# Side-chain swaps in a minibinder against a SnoaL-like protein

The target is a bacterial SnoaL-like domain-containing protein.

Target sequence: MLKELTERYIKVFGEKDLNSVSLLFDDDFVLEDPIVKRVEGKSKSLEIVKNIFNSCDKLSFSAKNIYMEDDITIIEFVLVLDKQRLEGVDIIKWENEKMKELRAYLDIPKG

Starting binder: MSDMEKLARRLLKVLREVDEDSAAIQGLLWIAYIAFREASESGISPEEEELIRRIIEALRRGDKKEAERLAEELLERVERRERRQ

All structures here are modeled, so read every effect on binding as a prediction rather than a measurement.

## Along the binder's second helix

Trial 1 tests A23F+Q26E against the starting design, our first reference. Binder Ala23 rests against target Lys44, while Gln26 grazes target Val36 and Ile48. The pair is predicted to bind far worse. No reliable pose emerges; a bulky ring or a new charge near hydrophobic residues could be responsible.

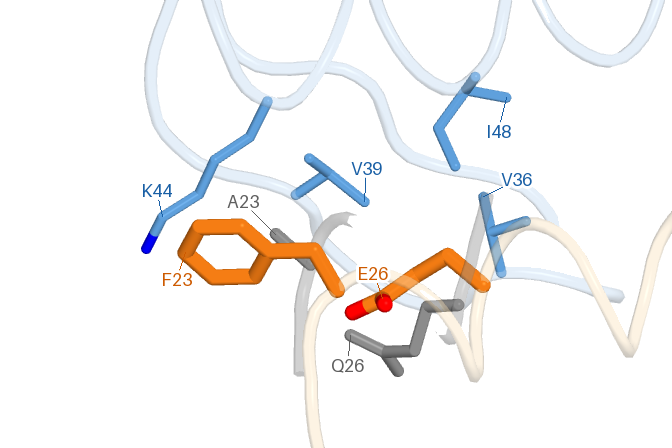
A23F+Q26E near target Val36, Lys44 and Ile48, with old side chains gray, new ones orange and target residues blue. Each close-up shows one of several predicted models, with close polar atoms joined by dashes; the discussion ignores those that don't recur across predictions.

Trial 2 makes G27S+E38I+E41R. Binder Gly27 lightly touches target Ile48 and Asn51, Glu38 brushes target Gln84, and Glu41 hydrogen-bonds to that glutamine. The calculation disfavors the combination. Its placement is uncertain, though removing two acids near target Lys83 and Gln84 is a plausible cost.

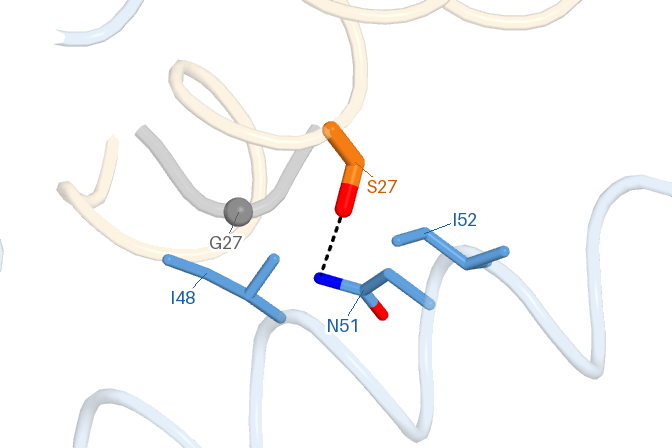
G27S beside target Ile48, Asn51 and Ile52.

Trial 3 is Y33D+R37N. Binder Tyr33 lies against target Ile35, Leu86, Ile108 and Pro109 and hydrogen-bonds to the Asp107 backbone. Binder Arg37 bonds to target Gln84 and the Arg85 backbone while leaning on Leu86 and Pro109. The result is expected to be a much weaker binder, with no trustworthy pose. Short polar side chains probably cannot cover this greasy patch or reach the same partners.

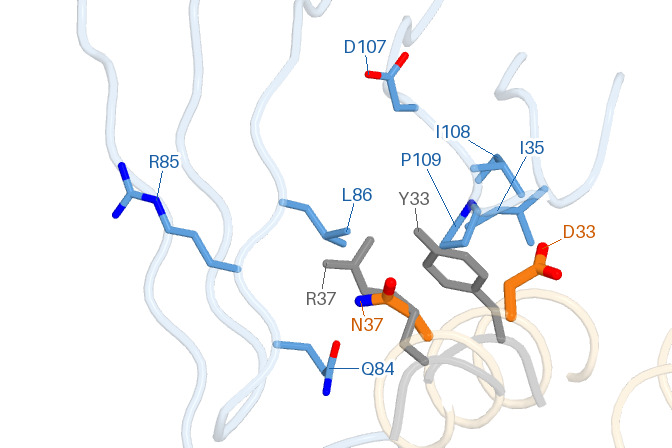
Y33D+R37N overlaid on the earlier pose, near target Ile35, Gln84, Leu86 and Ile108.

## Around the target's C-terminal tail

Trial 4 tries E49Q on the binder's third helix, where Glu49 just reaches target Gly111. Predicted binding is essentially unchanged, and the reference stays. Gln49 finds no lasting partner, and binder Tyr33 loses target Asp107 and Pro109, suggesting that these contacts matter little.

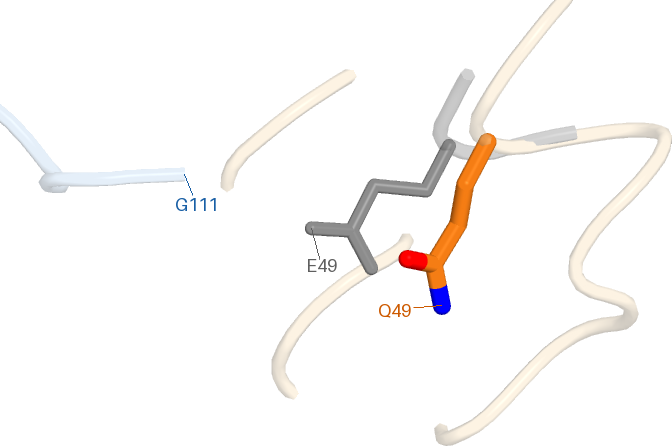
E49Q near target Gly111.

Trial 5 combines Y33F+S40R+I44K. Binder Tyr33 has its hydrophobic patch and backbone bond, whereas Ser40 and Ile44 have no stable target contact. The set is predicted to stabilize the complex and becomes the reference. Phe33 keeps target Ile35, Leu86 and Ile108, Arg40 bonds to the target's Gly111 backbone, and binder Lys44 remains free. Binder Trp30 also gains packing with target Asp33 and Leu106, though contacts with Pro109 fade. The hydroxyl looks dispensable and the new tail bond may help, but no swap is isolated.

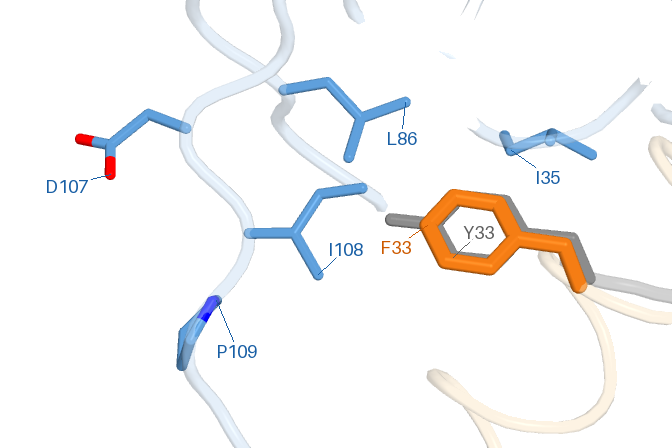
Y33F among target Ile35, Leu86, Asp107, Ile108 and Pro109.

Trial 6 applies L7N+F33Y. Leu7, on the binder's first helix, skims target Ser55, and Phe33 covers the Ile35 patch. This variant is predicted to bind far worse and cannot be placed with confidence. Since the starting design accommodates Tyr33, suspicion falls on Asn7, a poor helix former that may unsettle the binder's fold.

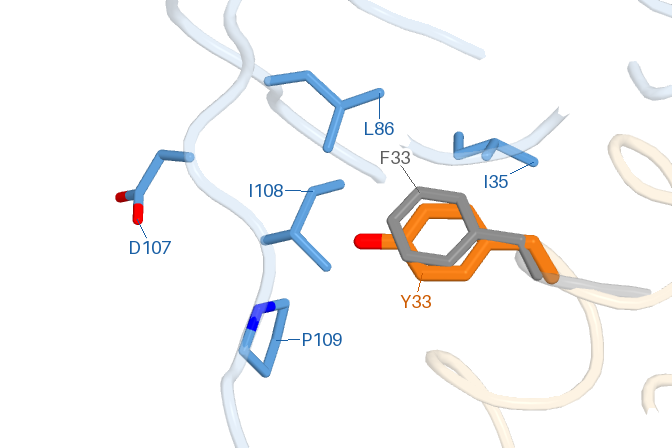
F33Y with target Ile35, Leu86, Asp107 and Ile108.

## The charged rim and the target's Ile35 loop

Trial 7 brings K6H+E38R+R60K. In the reference, binder Lys6 pairs with target Asp57, and Glu38 pairs with target Lys83 and bonds to Gln84. Binder Arg60 bonds to the target's Ile35 backbone, close to the like-charged Lys37. The trio is strongly disfavored by the calculation. With no dependable pose, I can only infer that weakening one salt bridge and reversing the charge in another is costly.

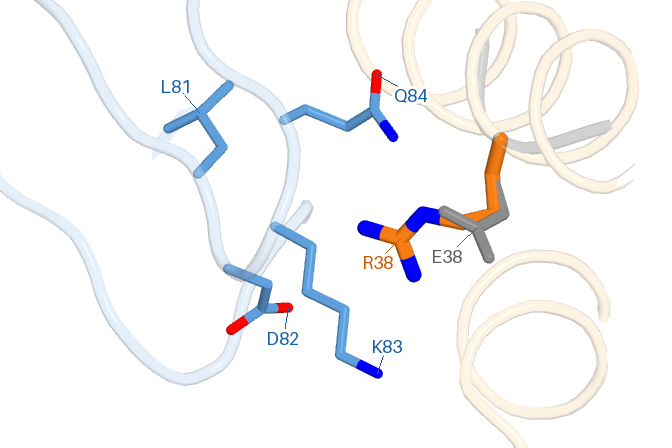
E38R near target Asp82, Lys83 and Gln84.

Trial 8 is the single swap L29I, where binder Leu29 nestles against target Ile35 and Val36. It is expected to give a weaker binder. Ile29 retains only Ile35, binder Gln26 loses a bond to the Val36 backbone, and Trp30 loses packing with target Asp33. Isoleucine branches closer to the backbone, so it probably fits this loop less well despite being equally large.

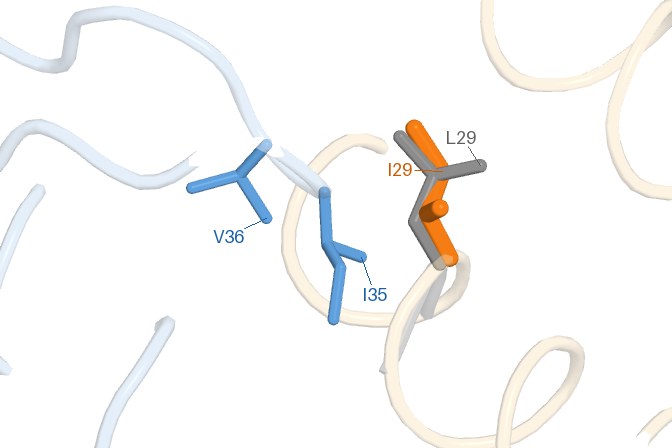
L29I against target Ile35 and Val36.

Trial 9 tests L29D+R40K, replacing that same leucine and the binder arginine that holds target Gly111. The swaps are predicted to destabilize the complex severely. No convincing pose remains. A carboxylate against two hydrophobic side chains is the likelier culprit, although the shorter lysine may contribute.

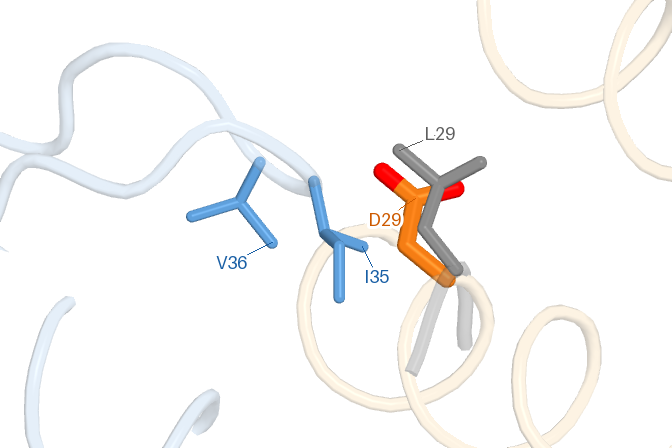
L29D superimposed on the earlier pose, beside target Ile35 and Val36.

## The target's Ser55 helix and its surroundings

Trial 10 makes I31D, where binder Ile31 sits against target Ser55. On its own, this swap is predicted to bind far worse. Asp31 only grazes target Asn51 and Ser55. Binder Lys6 and Arg10 both lose their salt bridges to target Asp57, and Trp30 loses its hydrogen bond to target Asp33. The site seems to need nonpolar bulk even though its target neighbors are polar.

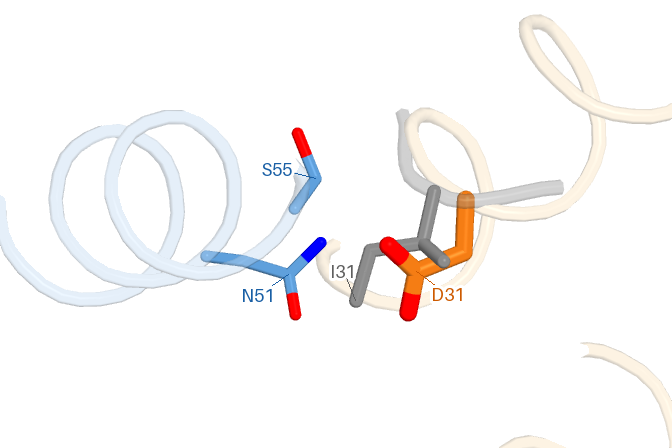
I31D facing target Asn51 and Ser55.

Trial 11 is K6P+R40Q, changing the binder's partners for target Asp57 and Gly111, respectively. The calculation disfavors it. Pro6 makes no lasting contact, and Gln40 merely brushes target Pro109 and Lys110. Binder Phe33 and Arg37 pick up Pro109, but Trp30 loses packing with target Asp33 and Leu106. Lost polar links and a proline within a helix could both hurt.

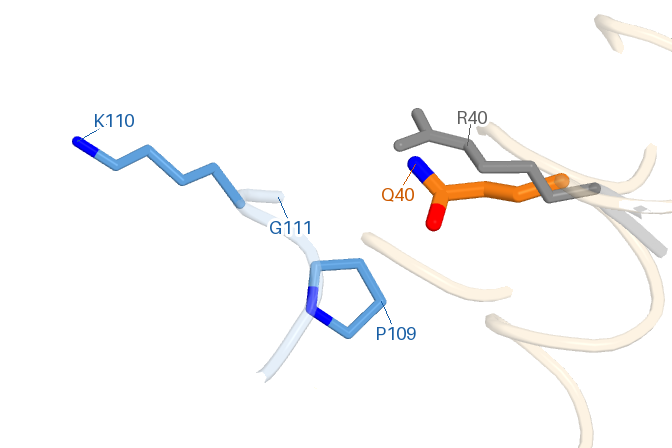
R40Q near target Pro109, Lys110 and Gly111.

Trial 12 joins G27S+I31M. Binder Gly27 has only glancing contact with target Ile48 and Asn51, and Ile31 meets Ser55. The pair is expected to make a stronger binder and takes over as the reference. Ser27 fits against target Glu47 and Ile48 and hydrogen-bonds to Asn51, Met31 spans Asn54 and Ser55, and binder Arg37 regains Pro109. Both swaps plausibly fill spare room. Ser27 also appears in trial 2, which points to the glutamate swaps as the trouble there.

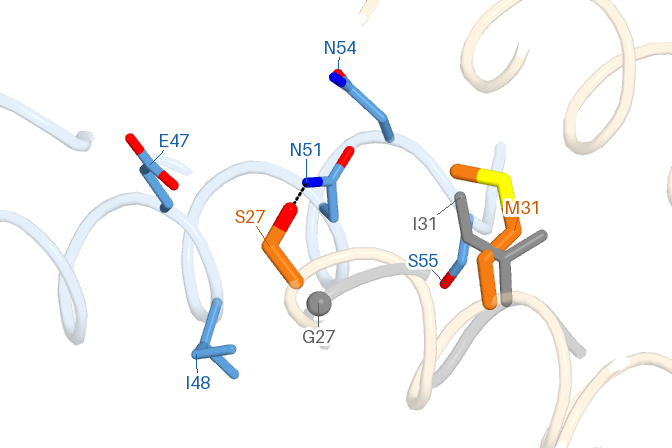
G27S+I31M along target Glu47, Ile48, Asn51, Asn54 and Ser55.

## The target's Gln84 edge and the periphery

Trial 13 introduces I34L+E50R. Binder Ile34 contacts target Leu81 and Gln84, while Glu50 has no regular partner. This design is predicted to bind better, so both swaps enter the reference. Leu34 keeps those neighbors and adds a hydrogen bond from its backbone to Gln84; Arg50 stays out of contact. The gain comes despite losing the binder's Lys6 salt bridge, Glu38 hydrogen bond and Trp30 packing with target Asp33. Leucine may seat the helix better, though a charge effect from Arg50 is also possible.

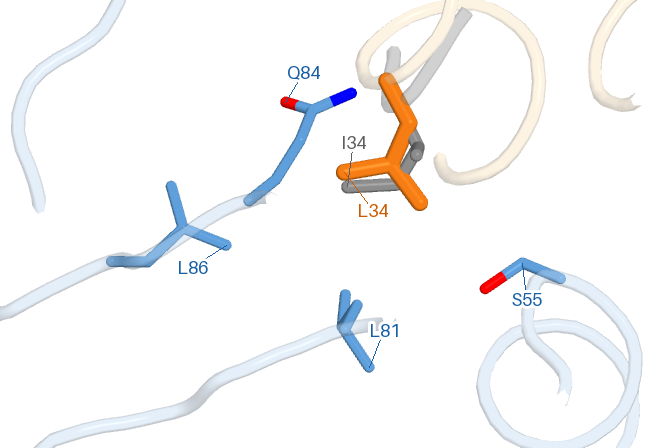
I34L with target Ser55, Leu81, Gln84 and Leu86.

Trial 14 tries D3W+R10G+A23Y. Binder Asp3 pairs with target Lys83, and Ala23 touches target Lys44. Binder Arg10 bridges target Asp57 and Asp82, lies along Ser55 and Cys56, and bonds to the Ser55 backbone. The changes are predicted to destabilize the complex greatly. Trp3 bonds to Asp82 and covers Lys83 and Gln84, and Tyr23 keeps Lys44, but Gly10 touches nothing steadily. Elsewhere some polar links form while packing with target Asn51 and Leu106 disappears. The new contacts probably cannot repay losing so well-connected an arginine.

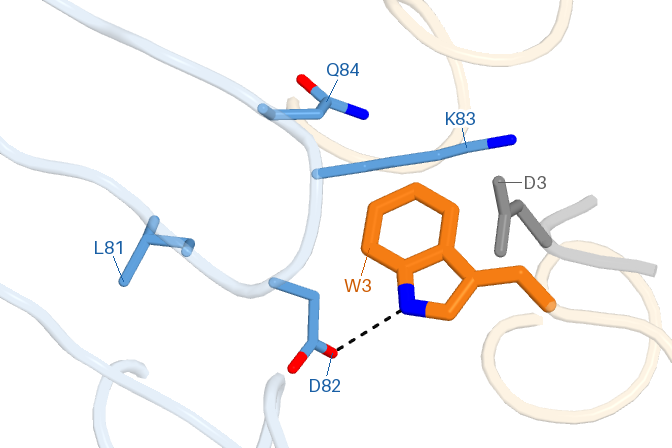
D3W beside target Asp82, Lys83 and Gln84.

Trial 15 makes F33H+R53K. Binder Phe33 now covers target Ile35, Leu86, Ile108 and Pro109, and Arg53 rests on Gly111. A weaker binder is expected. His33 holds only Ile35 and Lys53 scarcely reaches Gly111, although binder Phe36 gains target Lys110. A smaller, more polar ring likely leaves the hydrophobic patch underfilled.

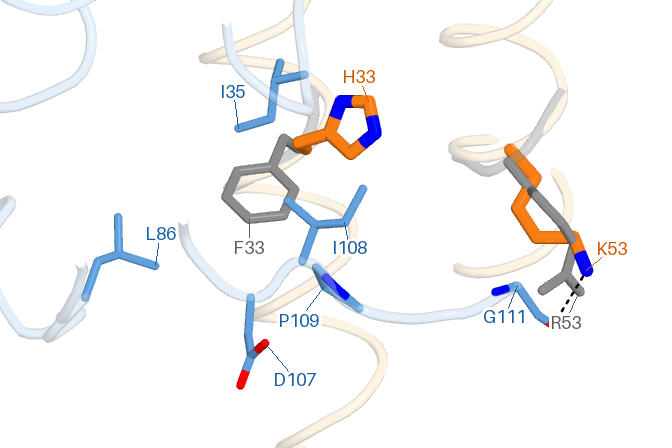
F33H+R53K near target Ile35, Leu86, Ile108, Pro109 and Gly111.

Trial 16 is V14A, where binder Val14 has a faint contact with target Asn51. The calculation favors it, making it the reference. Ala14 has no persistent target contact, so the interface offers no clear explanation; alanine's preference for helices is one possibility.

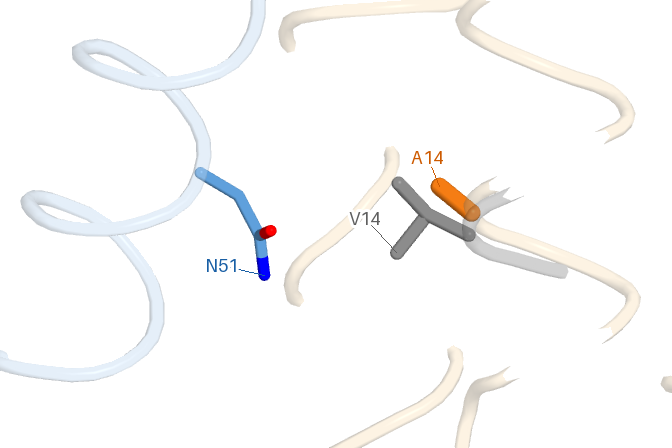
V14A near target Asn51.

## What this target wants

The best design overall carries V14A+G27S+I31M+Y33F+I34L+S40R+I44K+E50R. It has a confidently modeled interface and is predicted to bind far better than the start.

Final binder: MSDMEKLARRLLKALREVDEDSAAIQSLLWMAFLAFREARESGKSPEEERLIRRIIEALRRGDKKEAERLAEELLERVERRERRQ

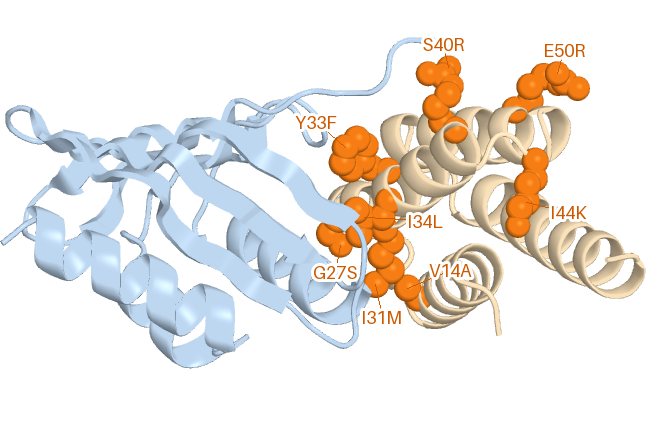
The final complex, with the target pale blue, the binder pale orange and side chains that differ from the start as orange spheres.

The predictions favor a largely hydrophobic face on the binder's second helix. Trp30, never swapped, sits among target Ile35, Ile52, Leu79, Leu81 and Leu106 and bonds to Asp33. Around it, the preferred binder has leucine at 29, a large nonpolar ring at 33, leucine at 34, methionine at 31 and a small hydrogen-bonding serine at 27.

At the rim, the models favor keeping binder Asp3 opposite target Lys83 and Arg10 between target Asp57 and Asp82. Long arginines at binder positions 37, 40, 53 and 60 reach target backbone atoms. Most of these preferences come from combined swaps, so their individual weights are uncertain.

The clearest things to avoid, each tested alone, are aspartate at binder position 31 and isoleucine at 29. Variants with polar replacements at 29 or 33, proline or glycine in the first helix, or no acid at 38 are also predicted to bind worse.